Designing a minibinder against a phage tail assembly chaperone

The target is the phage tail assembly chaperone protein (E, or 41 or 14) from Paenibacillus, or possibly one domain of it.

Target sequence: MSDVVARTENLEEIQTAGTAIKLSRAITWEDTEYKELTLDFDGLSGDDIMAIESDFMDFIAGQKNVFVKYKTEHPGYHAVVAAKASGVNPLMLKKLTARDFLKVTGAAKDFLNGLV

Starting binder sequence: SYEEEAANKSPEAKEELLGDSLLSVVNWLVGPDSPGIKEFALEMVENARRAGVSEEELEAIEQARRAGDKDKTMDLWDEAAAN

Modelled complex:
């Protein structure tokens, strides 16, 4: 009775336990190969949040003209948030393609903008 | 210095420079109208050049950027960074 195939398939495609982003190119970090990242923003801990500031400073350390007045709008800040949500070292995200980096940071930006 | 230039050509140093260029490329492509957008573009070019991206590759990337072709700009940068 309740098993409507079309509706079941649509509902099963909705992911609520995190967003899986398949990488266009696998990357290797410390001998582990990553082909996707699963971003679970609801799983962020208080320790994760407290580490974001220090991790952001490390992430942008190579930038000569860092303007941090708008750090929550900086793609590097979004990258650190995304890394915490996926349980990876933020510096690993510097190995992403530009296209994958935009996908990953965009998800984090949307999360931060929709904090409700 | 000469020793600093040699260190910047190690695989780790090149990856770090390209990672910093990636951040500048992304900031340049999707960043808001803000002070320093031109500084990010200059930083991208400097870091990519030091990592070994050729002037020909950089010019193609810039031409795509000036044309407003965001997809091509990303594809060209990703191709250059993979070499």
């Amino acid at each position: 009775m309740s098993d409507v195939v079309a509706r079941t398939e649509n509902l099963e495609e909705i992911q609520t336990a995190g967003t899986a982003i398949k990488l266009s190119r696998a990357i290797t970090w410390e001998d582990t190969e990553y082909k996707e990242l699963t971003l679970d923003f609801d799983g962020l801990s208080g320790d994760d949040i407290m580490a974001i500031e220090s991790d952001f400073m490390d992430f942008i350390a190579g930038q000569k003209n860092v303007f941090v007045k708008y750090k929550t709008e900086h793609p590097g800040y979004h990258a650190v948030v995304a890394a915490k949500a996926s349980g990876v070292n933020p510096l690993m995200l510097k190995k992403l393609t530009a296209r994958d980096f935009l996908k990953v940071t965009g998800a984090a930006k949307d999360f931060l903008n929709g904090l409700v | 210095s000469y020793e600093e230039e040699a260190a910047n050509k190690s695989p780790e140093a090149k990856e770090e420079l390209l990672g910093d260029s990636l951040l500048s490329v992304v900031n340049w492509l999707v960043g808001p109208d803000s002070p320093g957008i031109k500084e990010f573009a200059l930083e991208m070019v400097e870091n990519a050049r030091r990592a070994g991206v050729s002037e020909e590759e950089l010019e193609a990337i810039e031409q795509a950027r000036r044309a407003g072709d965001k997809d091509k700009t990303m594809d060209l940068w990703d191709e250059a960074a993979a070499n």

All structures here are predicted, and effects on binding are computed from their interfaces rather than measured.

The first candidate, L22K/N27R, leaves the binder's predicted hold on the target looser than at the start. Binder L22 originally rests against target K94, A98 and F101, and binder N27 against target P75. The mutant cannot be placed reliably, so its contacts are unknown. Burying a lysine beside a phenylalanine and another lysine is plausibly costly, though either mutation could be responsible. The starting design remains the current lead.

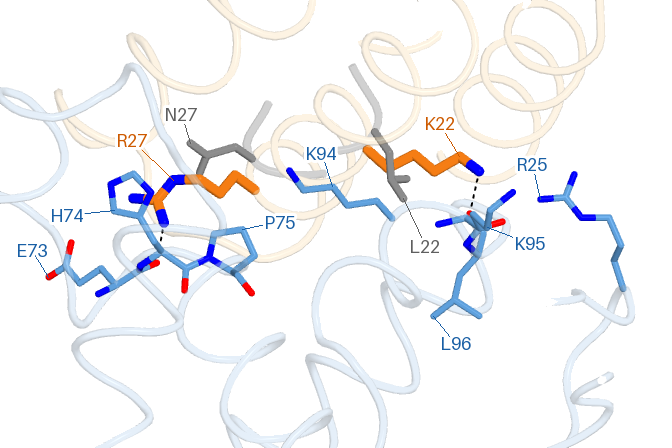
L22K/N27R near target P75 and K94, with old side chains in gray, new ones in orange and target residues in blue. Each close-up shows one of several predicted models, with close polar atoms joined by dashes; only those that persist from model to model count as bonds in the text.

Our model estimates that N27R/M74E diminishes binding. In the current lead, binder M74 lies against target A98, R99 and L102. No dependable structure emerges for the mutant, but glutamate probably suits this largely nonpolar patch poorly, despite the nearby arginine. N27R may also contribute, and both mutations are dropped.

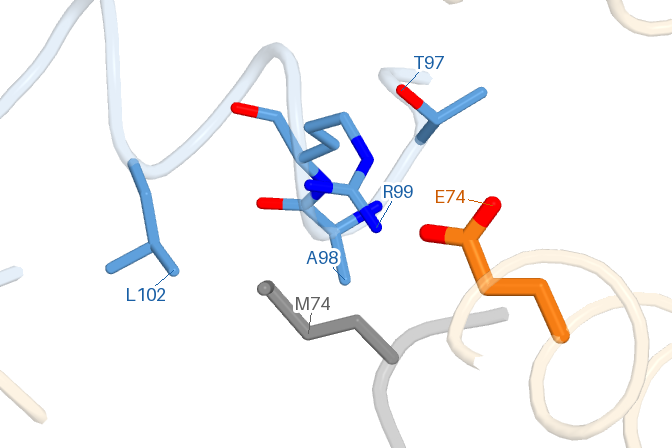
M74E overlaid on the earlier design's pose, beside target A98, R99 and L102.

Introduced into the binder, L23T/D75E gives a lower predicted affinity. Binder L23 sits among target F59, Q63, H74, P75 and F101, while binder D75 forms a salt bridge with target R99. The new arrangement is uncertain. Glutamate keeps the charge, so the small, polar threonine is the likelier cause, although the pair cannot establish that.

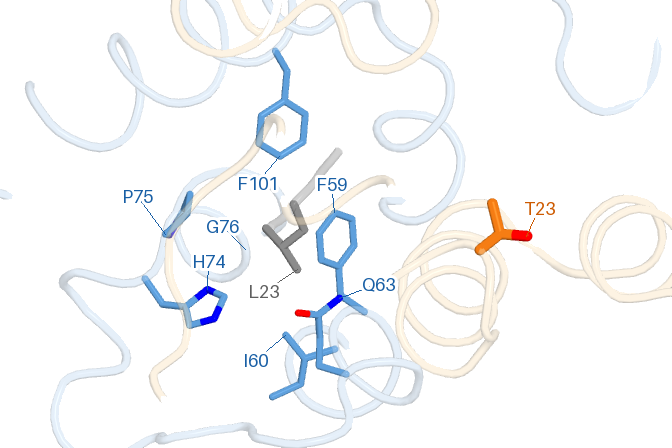
L23T superimposed on the earlier design's pose, among target F59, Q63, H74, P75 and F101.

N27H/F40E appears beneficial to binding in the prediction. Where binder N27 touched only target P75, histidine also reaches F67 and H74, perhaps because its ring offers a broader surface. Binder E40 settles against target N65, which the phenylalanine only grazed. Nearby, binder E43 gains hydrogen bonds to that asparagine and binder I37 meets target F67, while binder L23 and V30 lose target Q63 and L102, respectively. Neither mutation can be credited alone, and both enter the current lead.

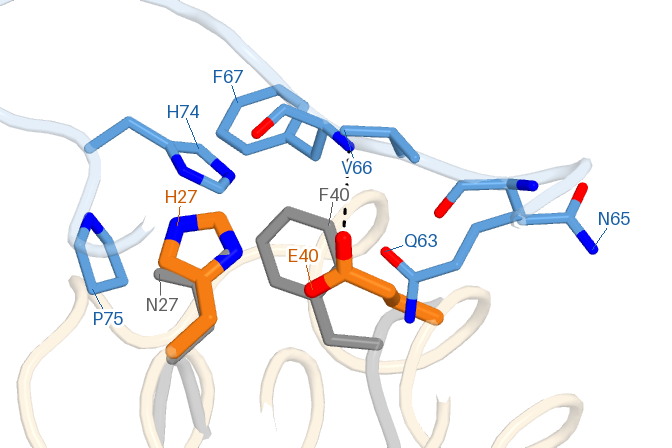
N27H/F40E with target N65, F67, H74 and P75.

With L22P/L23P, predicted binding weakens sharply. The two binder leucines cover a patch that includes target F59, A98 and F101, and without them the model finds no convincing placement. Proline lacks the backbone hydrogen that a helix needs, so two in succession probably distort helix 2 as well as removing nonpolar contact.

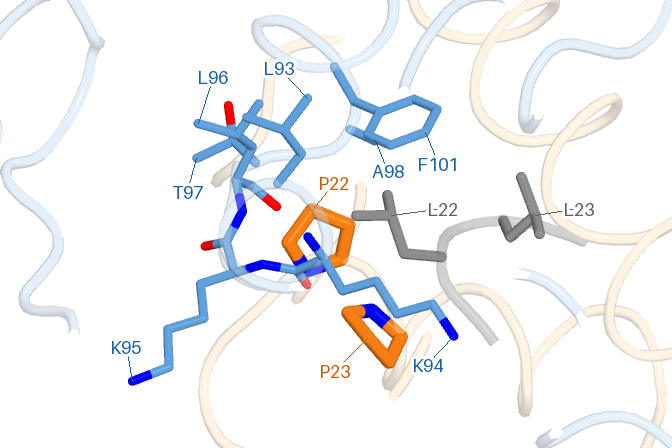
L22P/L23P laid onto the earlier design's pose, near target K94, A98 and F101.

I37V leaves the modelled hold on the target about as it was. At this position in binder helix 3, valine touches target F67 just as isoleucine does, suggesting that the extra carbon adds little. Binder D20 loses contact with target G62 at no evident cost. The current lead keeps I37.

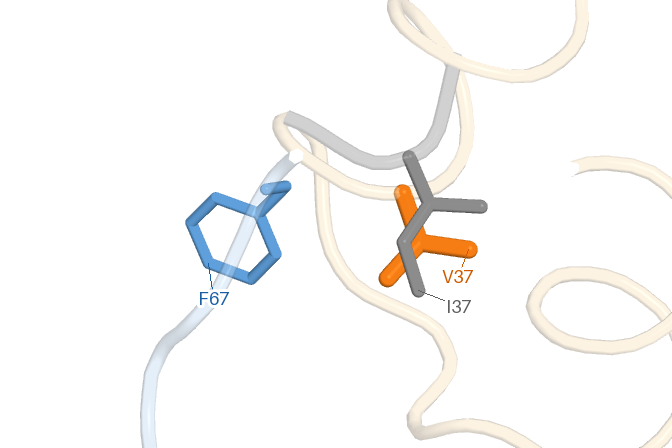
I37V beside target F67.

Our model estimates that V26I/D78E greatly diminishes binding. Binder V26, in helix 2, touches target F101. Binder D78, in helix 5, rests on target T97 and A98 and hydrogen bonds to the backbone of A98 and R99. Each mutation adds just one carbon, yet the complex is no longer predicted with confidence, which suggests that at least one site has little spare room.

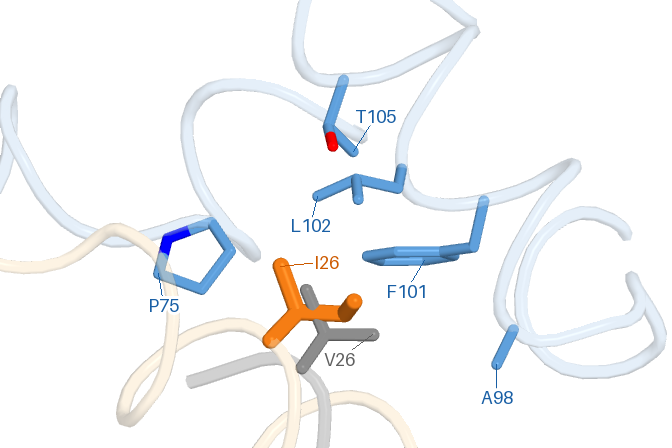
V26I among target P75, A98, F101 and L102.

Introduced alone, V26Y severely compromises the computed affinity. The valine's contact with target F101 gives way to an unresolved binding arrangement. This candidate isolates binder position 26, where a bulky aromatic ring probably cannot fit the space that valine fills.

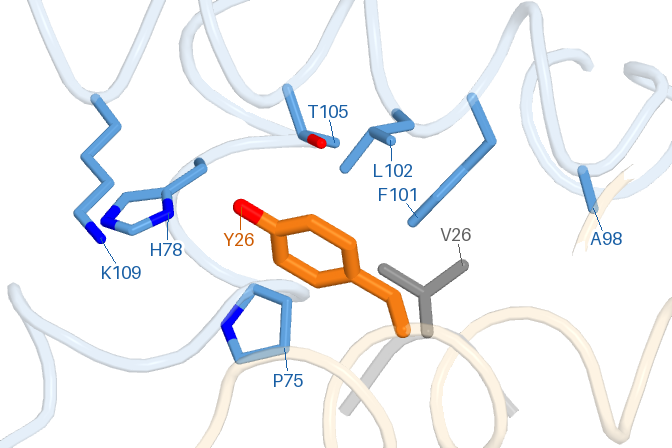
V26Y with target P75, F101, L102 and T105.

E40M/D78F appears highly detrimental to predicted binding. It replaces the binder glutamate lying against target N65 and the aspartate bonded to the target backbone at A98 and R99, and yields no trustworthy structure. A phenylalanine side chain cannot accept such hydrogen bonds, a reasonable explanation, though methionine may share the blame.

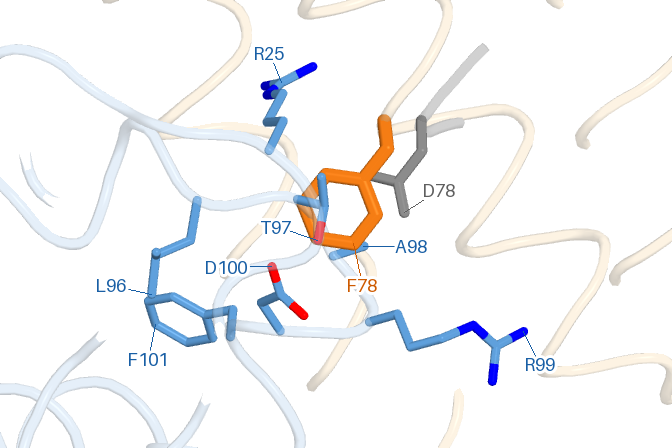
D78F overlaid on the earlier design's pose, beside target T97, A98 and R99.

With G31H, predicted binding improves greatly. Binder G31, in the loop after helix 2, has no stable contact, whereas histidine leans on target E73 and hydrogen bonds to its backbone. Elsewhere, binder L23 trades target P75 for I60 and Q63, and binder H27 and I37 let go of target F67. The gain plausibly comes from anchoring a previously unused loop. H31 joins the current lead.

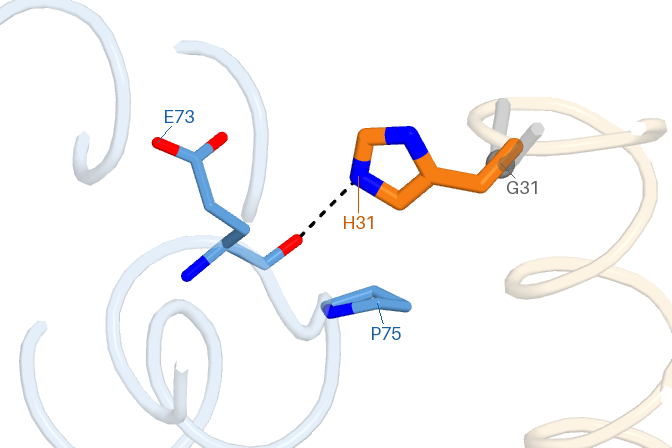
G31H next to target E73 and P75.

G19A loosens the binder's predicted hold. Glycine at this helix 2 position only brushes target K94, and alanine makes fuller contact. Binder D20 also gains contact with target Q63, while binder L23 exchanges target I60 for P75. The methyl group may nudge the helix out of its preferred seat, but the contacts do not clearly explain the loss. G19 stays.

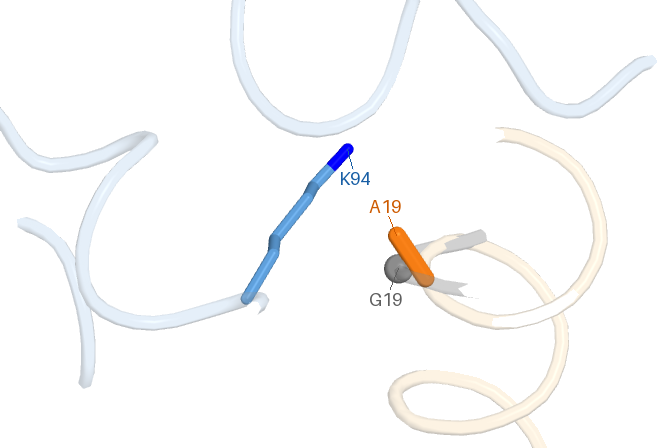
G19A beside target K94.

Our model estimates that E15D makes little difference to binding. Both acids form a salt bridge from binder helix 2 to target K95, so side chain length seems unimportant here. Binder L23 and V30 lose contact with target F101 and P75, respectively, without an evident penalty. The current lead retains E15.

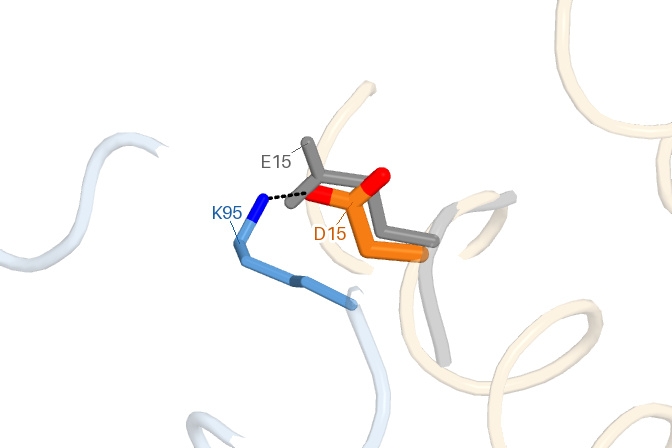
E15D beside target K95.

Introduced together, G19E/M74D gives a much poorer predicted affinity. The new contacts cannot be read reliably. Aspartate probably fails to replace methionine's packing against target A98, R99 and L102, and glutamate adds bulk near target K94, where even alanine is unfavorable. Either could account for the result.

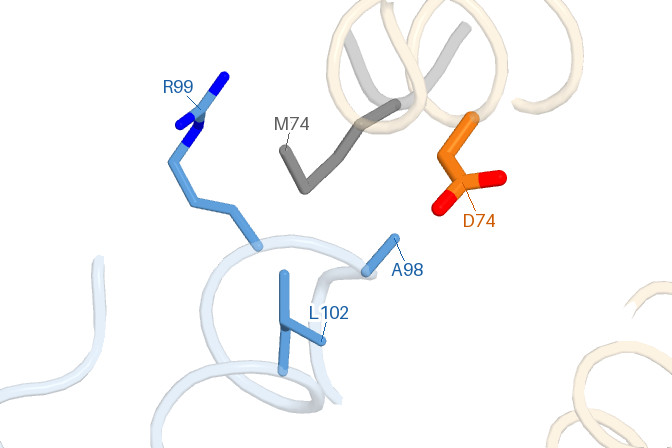
M74D superimposed on the earlier design's pose, near target A98, R99 and L102.

M74K/D78T appears strongly detrimental in the binding prediction. Both mutations alter the face of binder helix 5 that meets target T97, A98, R99 and L102, and the mutant's placement is uncertain. Lysine would bring positive charge near the target arginine, while threonine may not reproduce aspartate's bonds to the target backbone.

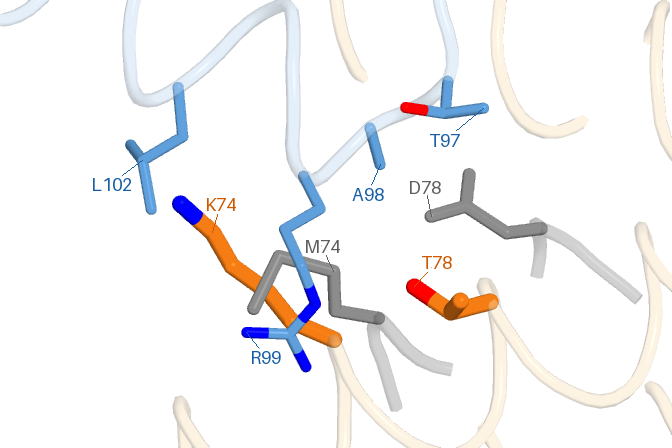
M74K/D78T laid onto the earlier design's pose, with target T97, A98, R99 and L102.

With E40Y/D71W, predicted binding weakens markedly. In the current lead, binder E40 and D71 only skim the target. Tyrosine now hydrogen bonds to target Q63 and touches V66, and tryptophan lies across target R99, L102 and K103. Among other shifts, binder E15 switches its salt bridge from target K95 to R25, and binder D20 and L23 lose target G62 and I60. The added contacts do not explain the decline, though the large rings may displace the rest of the interface.

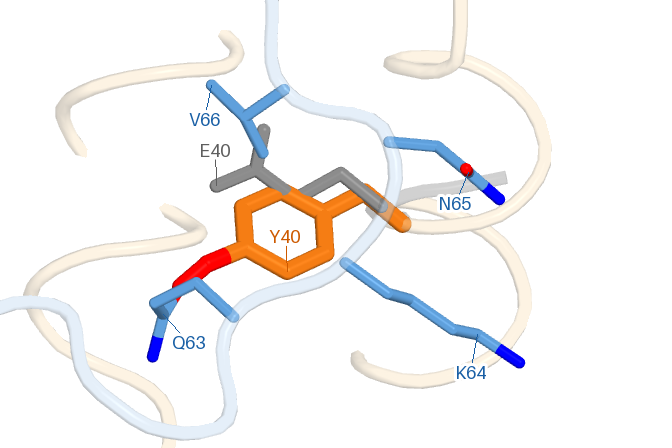
E40Y near target Q63, N65 and V66.

R65M leaves the predicted hold on the target tighter. Neither arginine nor methionine at this position in binder helix 4 touches the target consistently, so the contacts offer no explanation. M65 is carried into the current lead.

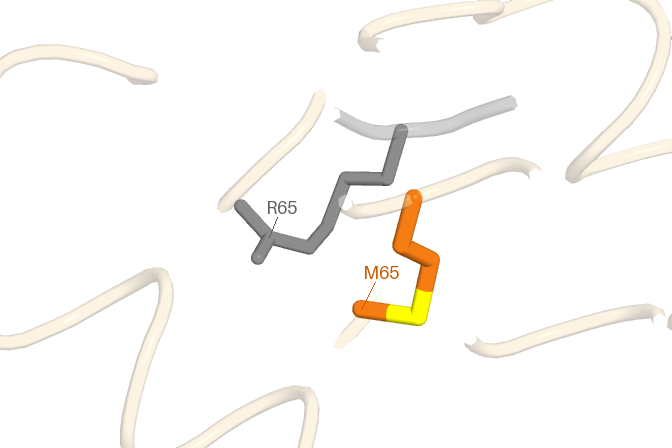
R65M on the binder, with no target residue close enough to draw.

Our model estimates that L23I/L29V boosts binding. Binder I23 keeps leucine's contacts with target F59 and Q63, gives up I60, H74 and F101, and reaches K94. Binder V29 grazes target L102, where leucine had no steady contact, and binder D71 gains packing against target R99. The branched side chains may seat helix 2 more comfortably, but their effects cannot be separated. Both are kept.

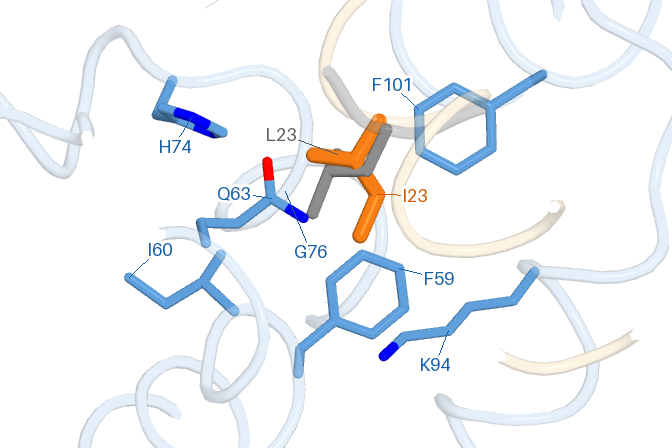
L23I among target F59, Q63, K94 and F101.

The best design overall carries L23I/N27H/L29V/G31H/F40E/R65M. It is predicted to bind far better than the start, with a confidently modelled interface.

Final binder sequence: SYEEEAANKSPEAKEELLGDSLISVVHWVVHPDSPGIKEEALEMVENARRAGVSEEELEAIEQAMRAGDKDKTMDLWDEAAAN

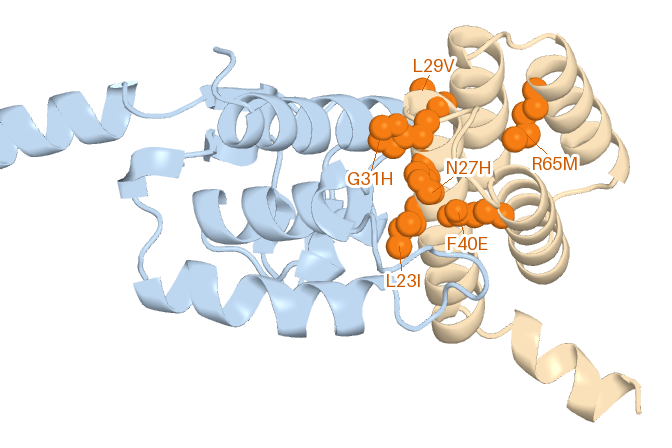
The whole final complex, with the target in pale blue, the binder in pale orange and side chains that differ from the start as orange spheres.

The predictions favor a binder whose helix 2 presents a compact nonpolar face, made of L22, I23 and V26, to target F59, P75, K94, A98, F101 and L102. Histidine at binder position 31, bonded to the backbone of target E73, is the clearest single gain, and binder H27 extends the packing over target H74 and P75. H27 with E40, and I23 with V29, are supported only as pairs, while binder M65 helps for no visible reason.

On helix 5, the favored designs keep binder M74 against target A98, R99 and L102, a short acid at position 78 for the target backbone, and D71 and D75 paired with target R99. Around this core, binder E15 and D20 form salt bridges with target K95 and K94, and binder S24 and E43 hydrogen bond to the target loop from Q63 to N65. Aspartate serves about equally at binder position 15, as does valine at 37.

The predictions argue directly against tyrosine at binder position 26 and against enlarging G19 even to alanine. With less certainty, because the mutations come in pairs, they disfavor prolines in helix 2, charge at 22 or 74, threonine at 23, arginine at 27, replacement of D78, and large rings placed together at 40 and 71.